User: The target is a Knr4/Smi1-like domain-containing protein from Paenibacillus.

Target sequence: MNKIIYLTLRSLKARLAKQPIQWVQRGYGYLKPCTCALYKAATPDQIYSFVKETGFFLPTSYIDFLKMHDGAILFQDQSEYVNPPWYIFGLEEIMEYSEQNELPPNLYAIAKYDQIIIFIDSSRVKEGREDYLFEGATIGHEYEAIDLNFELWFERLIVSQGAFFWYWNNYSLKNYQPEEISLDELNEMEE

Starting minibinder: SRARIIRRLIVMVDDAAGNVPDSEVRQAIKAAVDVLARMRPSGDEEIIKLLKALLEVAIREIR

Co-folded model of the target and the binder:
């Protein structure tokens, strides 16, 4: 069975084994020497205990990730003028973030880029929805659906080398009829 | 929404600041972003103005 999360991680690990320093293009034409660190797997007992203690519903692709790596640091800049990495949370980091922050009861944080946080909505996972990712910040109580599941979000994050790809050319990730809204229509609405 | 605009500006400023070679300027920009983010949600219109100004400073300092 070829799961995207497994293929994504296998491809990333193969590239890192070949060249531990990944040169990442940041804005304004600069290349930054970046590393990735993938933590050891969570045990089945750790995952079970986490679910039992929190009552959170974890999507299958995130469980698959945790079974391979209990967290990660992606594209950590090694240069003199450092850009932030992506932190992908493991079980302990999820718990710490929930204890240190006042979150809606159904949300738990699974990734961080400086002050920008990616959350999973446990209720949507329970309902069998695939659009369970939300974006927010460390401060403030505004949470925005980004119309992605972890598998797709993580794959595209790795392919784009940590870029905010869900900001590109799409204001609404819940729009299931993209052919109904053109660039011309969006521009006219803003005028 | 104001929250969305602020988040996107923070990302843009962070990206630009990471390319500023002067470490004192870079750290000042990053510290200013942290202060502005912590002021939320009070004064979001002013925060947006200040983040745009920080972005312009960061871009200028990149050269």
């Amino acid at each position: 069975m070829n799961k995207i999360i497994y293929l994504t991680l296998r491809s990333l690990k193969a590239r890192l084994a070949k060249q531990p320093i990944q040169w990442v293009q940041r804005g304004y034409g600069y290349l930054k020497p970046c590393t990735c660190a993938l933590y050891k797997a969570a045990t089945p007992d750790q995952i079970y205990s986490f679910v039992k203690e929190t009552g959170f519903f974890l999507p299958t692709s995130y469980i698959d990730f945790l079974k391979m790596h209990d967290g990660a640091i992606l594209f950590q800049d090694q240069s003199e003028y450092v850009n932030p990495p992506w932190y992908i949370f493991g079980l302990e980091e999820i718990m710490e973030y929930s204890e240190q922050n006042e979150l809606p009861p159904n949300l738990y944080a699974i990734a961080k880029y400086d002050q920008i946080i990616i959350f999973i909505d446990s209720s949507r996972v329970k309902e069998g929805r695939e659009d369970y990712l939300f974006e927010g910040a460390t401060i403030g109580h505004e949470y925005e659906a980004i119309d992605l599941n972890f598998e797709l979000w993580f794959e595209r994050l790795i392919v784009s080398q940590g870029a905010f790809f869900w900001y590109w050319n799409n204001y609404s990730l819940k729009n299931y009829q993209p052919e109904e809204i053109s660039l011309d229509e969006l521009n006219e609405m803003e005028e | 929404s104001r929250a969305r605009i602020i988040r996107r500006l923070i990302v843009m400023v962070d990206d630009a600041a990471g390319n500023v070679p002067d470490s004192e300027v870079r750290q000042a920009i990053k510290a200013a972003v942290d202060v502005l983010a912590r002021m939320r949600p009070s004064g979001d219109e002013e925060i947006i103005k200040l983040l745009k100004a920080l972005l312009e400073v960061a871009i200028r300092e990149i050269r």

Expert: All structures and binding effects here are computed predictions, not measurements.

User: What do R7K and V11T do in the binder's first helix?

Expert: They are expected to reduce affinity, so the starting design remains the template. R7 forms salt bridges with target E135 and E144, while V11 rests against target I116, F164 and Y167. A shorter cation and a more polar side chain may suit these sites less well, but the variant has no reliable pose to show it.

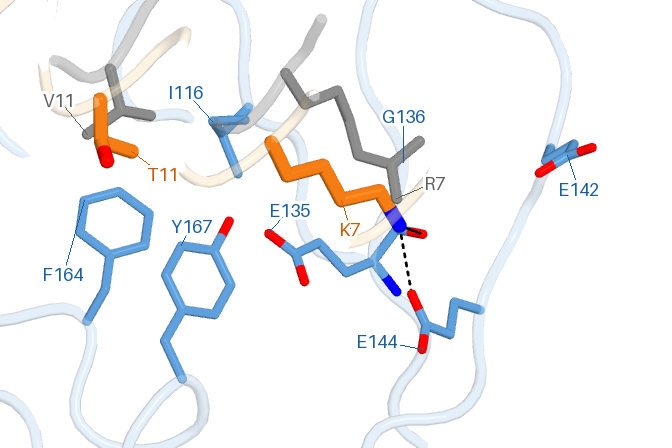
R7K and V11T near target I116, E135, E144 and F164, with old side chains gray, new ones orange and target residues blue. Throughout, dashed lines are the polar contacts of just the one model drawn; the description keeps to bonds found in a majority of the models.

User: What about D15E with K30L?

Expert: Predicted affinity is about unchanged, and the template stays. E15 keeps the aspartate's hydrogen bond to the backbone of target G27. In helix 2, leucine cannot make K30's bond to the target V82 backbone, which suggests that bond is dispensable.

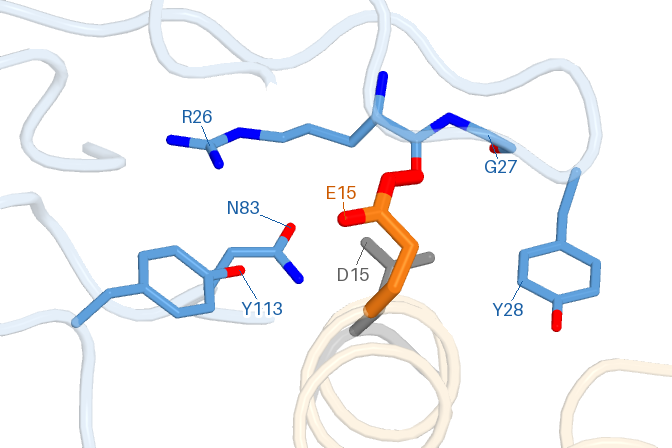
D15E beside target R26, G27 and Y113.

User: And R7N, D15R and R26F together?

Expert: No real difference in affinity is expected, so none is kept. N7 trades its salt bridges for a hydrogen bond to target E135, and R15 approaches the like-charged target R26. The binder's own residue 26, in helix 2, loses target E80 and Y81. The pose shifts and binder R4 pairs with E135, perhaps compensating.

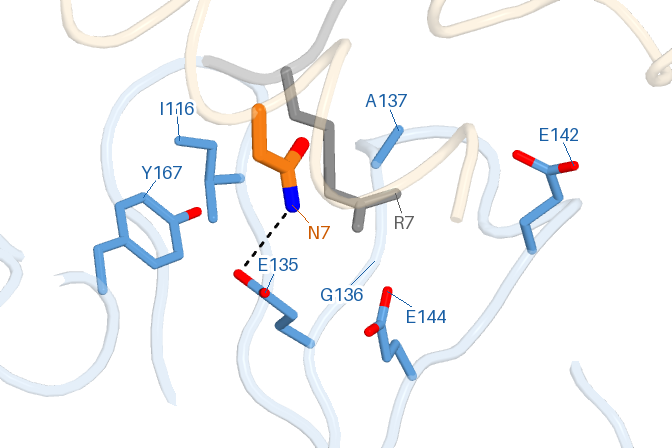
R7N with target I116, E135 and E144.

User: How do D14N and A16L fare in helix 1?

Expert: They should leave predicted affinity much the same, and the template stands. D14 sits near the like-charged target D114, whereas neutral N14 hydrogen-bonds to both D114 and Q115. L16 adds target G27 to alanine's contact with Y28. These favorable-looking contacts bring no net gain.

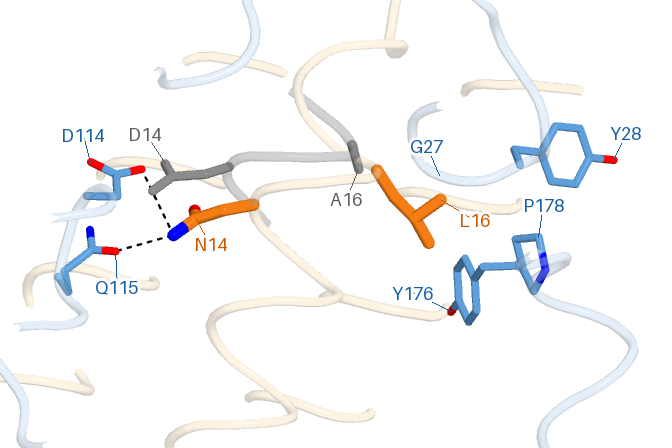
D14N and A16L among target G27, Y28, D114 and Q115.

User: What happens with N19L, at the end of that helix?

Expert: Affinity is expected to hold steady, and the change is not adopted. Leucine gives up a hydrogen bond to the target G27 backbone but lies against target Y28 as well as Y30, plausibly an even trade.

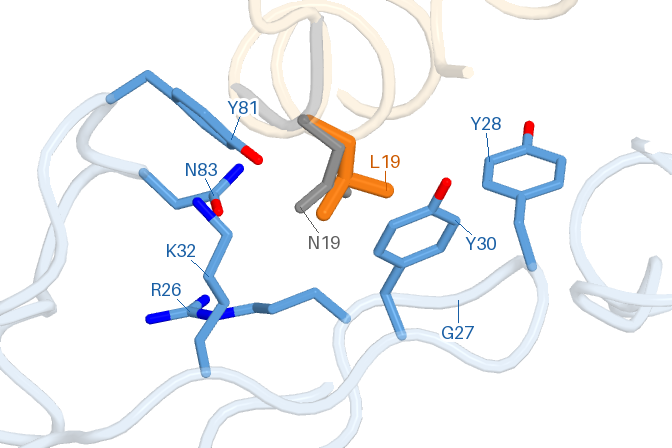
N19L near target G27, Y28 and Y30.

User: And P21F, in the following loop?

Expert: This change is expected to reduce affinity and is dropped. Proline nestles against target Y81, while the variant cannot be placed with confidence. Proline's compact, rigid ring may help shape the loop.

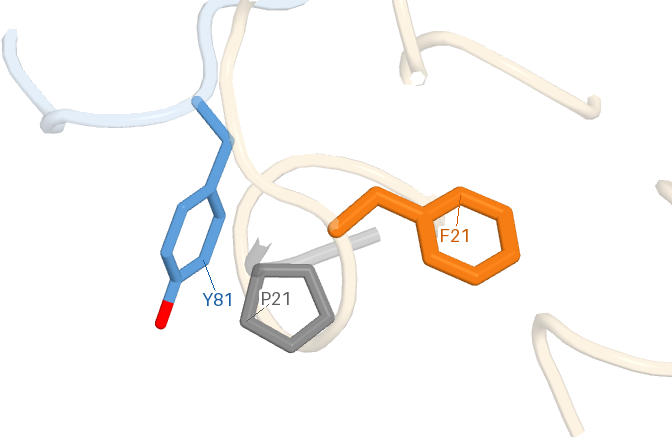
P21F overlaid on the template's pose beside target Y81.

User: What does combining D14N, R40K and I59Q do?

Expert: The combination is expected to enhance affinity and becomes the template. N14 again replaces repulsion with hydrogen bonds to target D114 and Q115. In helix 3, Q59 keeps isoleucine's contact with target Y28 and adds a hydrogen bond. Loop residue 40 loses its salt bridge to target E142 and only grazes G140. No single change can take the credit, especially as D14N was neutral alongside A16L.

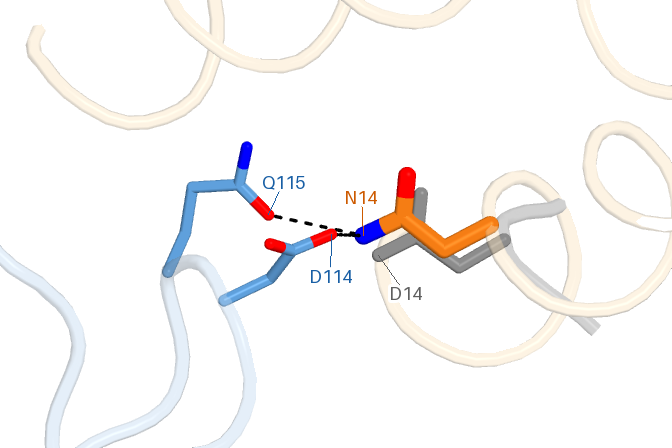
D14N facing target D114 and Q115.

User: How about R8F in helix 1 with V33I in helix 2?

Expert: A large reduction in affinity is expected, so both are discarded. R8 lies against target Y167, and V33 just brushes target Q115. A bulky, nonpolar ring or a larger branched side chain might fit poorly, but no dependable pose emerges to say which.

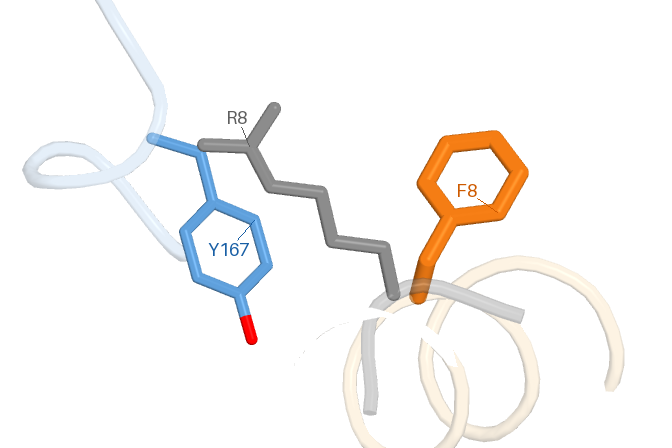
R8F overlaid on the template's pose beside target Y167.

User: What does N19D do?

Expert: It is expected to reduce affinity sharply, and N19 stays. Aspartate keeps touching target Y30, turns a hydrogen bond with target K32 into a salt bridge and bonds to the target Y28 backbone, while binder P21 loses target Y81. These contacts hardly explain so large a drop. Since leucine was tolerated earlier, the cost may lie in partly burying a charge.

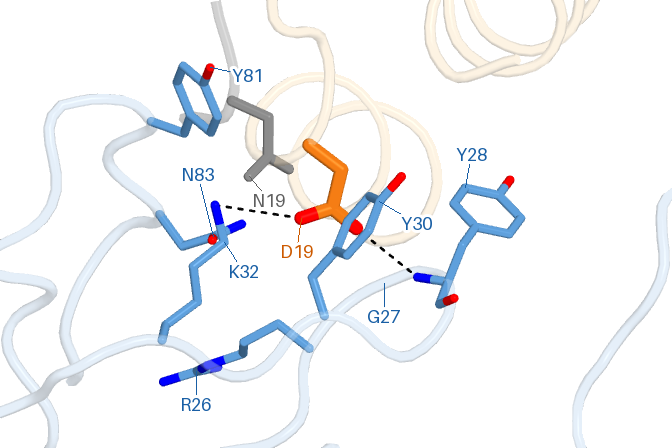
N19D among target Y28, Y30 and K32.

User: What if R7K is paired with A16V?

Expert: The pair is expected to lower affinity, leaving the template as it is. K7 keeps the salt bridge to target E144 but loses the one to E135, bonding to its backbone instead. V16 makes less contact with target Y28 than alanine does. Either could matter, and the earlier neutral design with N7 shows that arginine is not always required.

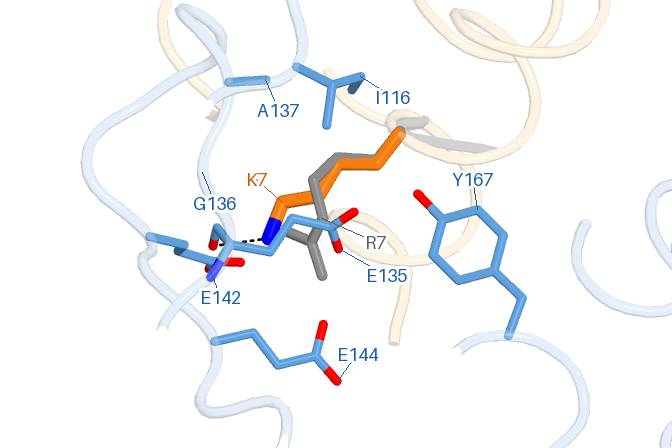
R7K near target E135, E142 and E144.

User: And D15N, P21S and R26H?

Expert: Reduced affinity is expected, so these are set aside. Residue 15 moves its backbone hydrogen bond from target N83 to G27. S21 and H26 both lose target Y81, and H26 also loses the bond to the E80 backbone. The pose shifts, separating binder V11 from target I116. Losing both contacts with Y81 may contribute.

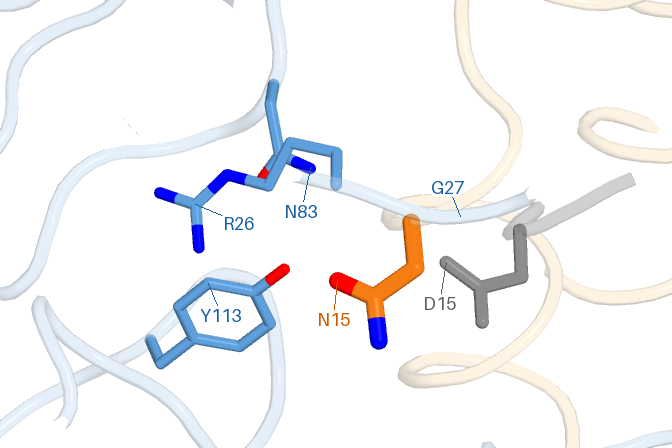
D15N near target R26, G27 and N83.

User: What about R4E and I6N, early in helix 1?

Expert: Together they are expected to reduce affinity, and neither is kept. R4's salt bridge with target E144 becomes a meeting of like charges, though E4 does reach target Y171 and M189. Polar N6 loses isoleucine's contact with target H141. Both are plausible costs.

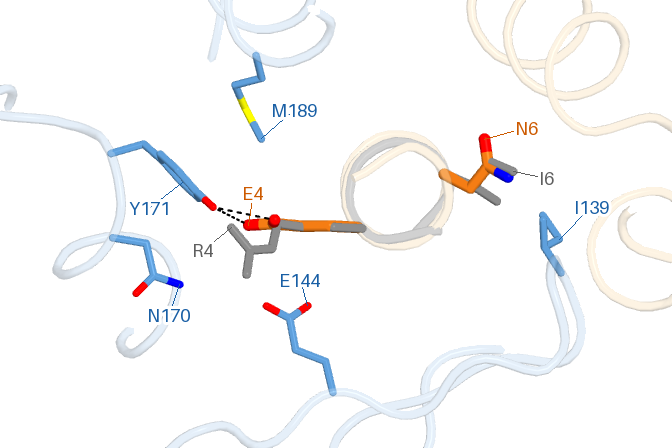
R4E and I6N with target I139, E144, Y171 and M189.

User: How does helix 2 take K30Q, D34N and R38A?

Expert: Affinity is expected to fall, so the template is retained. Q30 loses the bond to the target V82 backbone, and A38 no longer reaches target I139. N34 strengthens a glancing contact with target Q115 into a hydrogen bond, but binder N14 loses its own bond to that residue. The effects cannot be separated.

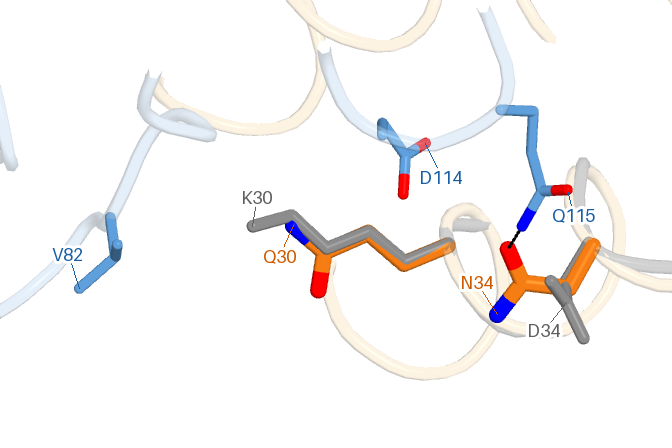
K30Q and D34N near target V82, D114 and Q115.

User: And R8H, D15E and R38H?

Expert: They are expected to have little effect on affinity and are not carried forward. H8 preserves the contact with target Y167, so a ring can fit there. E15 gains a salt bridge to target R26 and hydrogen bonds to target G27 and Y113, while H38 only skims target T138 and I139. Gains and losses may cancel.

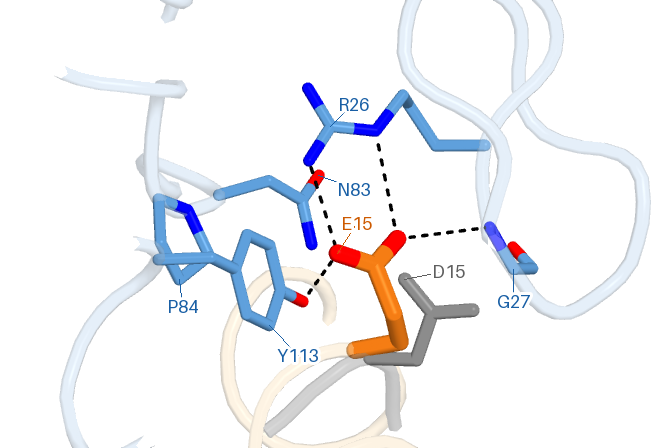
D15E among target R26, G27, N83 and Y113.

User: What comes of A3G with V33M?

Expert: Enhanced affinity is expected, making this the template. Near the start of helix 1, G3 replaces alanine's packing against target E142 with a backbone hydrogen bond. Longer, flexible M33 lightly touches target D114 and I139 as well as Q115. Binder N14 loses its bond to Q115 but gains target N83, P84 and Y113, so the benefit may come from slightly different seating.

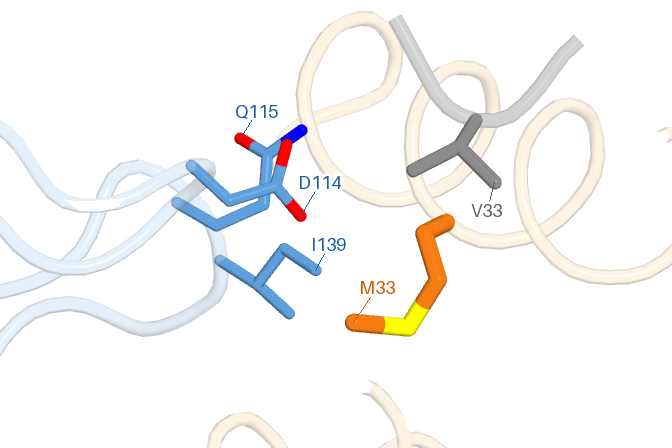
V33M beside target D114, Q115 and I139.

User: What about A17L in helix 1?

Expert: It is expected to enhance affinity, and it joins the template. Alanine has no lasting target contact, and leucine only just reaches target Y81, too little to explain the gain. Binder N19 gains a bond to the target G27 backbone, so leucine may act indirectly by steadying this end of the helix.

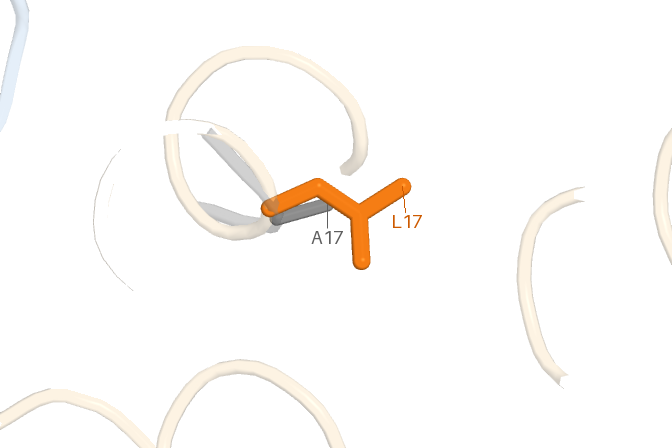
A17L, with no target residue close enough to be drawn.

User: How do I5F in helix 1 and E56D in helix 3 fare?

Expert: The expected result is reduced affinity, so the template keeps I5 and E56. F5 meets the same target residues as isoleucine, L186 and E190, with no new partner for its bulk. Shorter D56 largely withdraws from target L183, possibly loosening the hold on that target helix.

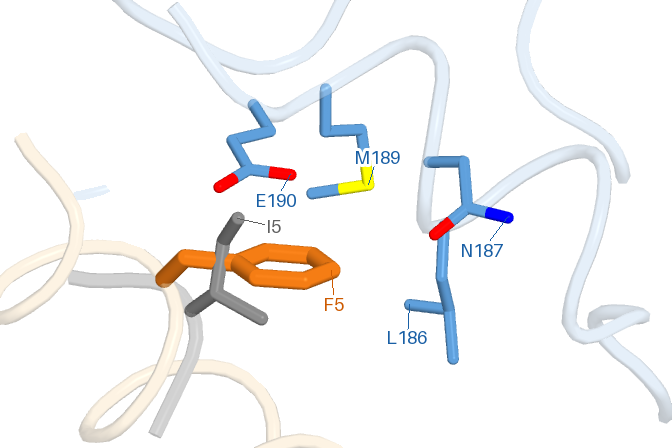
I5F near target L186, M189 and E190.

User: And S1M, G18Y and R63Y?

Expert: These are expected to reduce affinity greatly and are rejected. At the binder's ends, M1 loses serine's hydrogen bond to target E142, and Y63 loses a backbone bond to target Y30. In helix 1, Y18 keeps glycine's backbone bond to target K32 and presses against N83 and P84, which binder N14 loses. Tyrosine may crowd that site, though it is not tested alone.

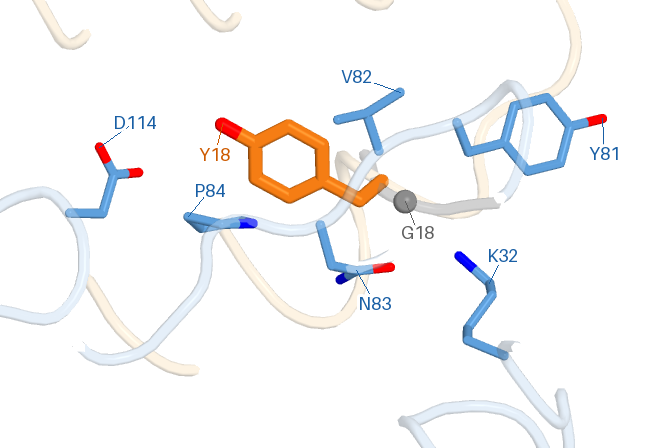
G18Y among target K32, N83 and P84.

User: Which design is best overall, and what does this target want?

Expert: The best carries A3G, D14N, A17L, V33M, R40K and I59Q. It has a confidently modelled interface and is expected to enhance affinity greatly over the start.

Its sequence is: SRGRIIRRLIVMVNDALGNVPDSEVRQAIKAAMDVLARMKPSGDEEIIKLLKALLEVAQREIR

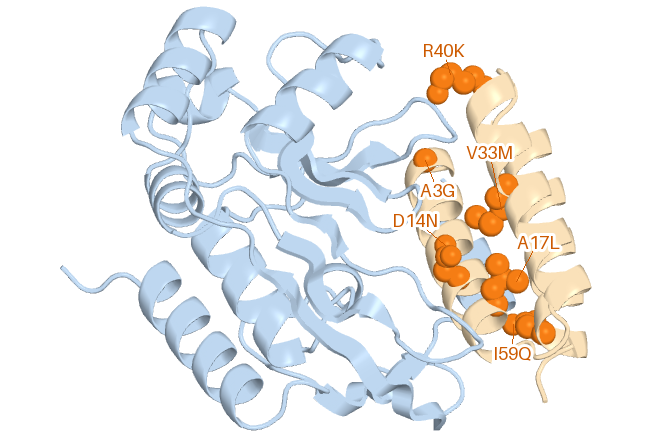
The final complex, with the target pale blue, the binder pale orange and side chains that differ from the start as orange spheres.

Helix 1 carries most of the interface. The predictions favor positive residues at binder positions 4 and 7, facing target E144 and E135, and aliphatic ones at 5, 6, 10 and 11, against target L186, I139, I116 and F164. Arginine or histidine at 8 suits target Y167, and a neutral amide at 14 suits target D114.

Further along, they favor leucine at 17, glycine at 18, an uncharged residue at 19 beside target Y30, and proline at 21 against target Y81. M33 and Q59 hydrogen-bond to target Q115 and Y28 in the best design, though neither is tested alone.

The clearest changes to avoid are N19D and P21F, each predicted to reduce affinity by itself. R4E, R7K and large aromatics at 5, 8 or 18 are also suspect, but appear only in combinations. Even a new salt bridge does not guarantee better predicted binding.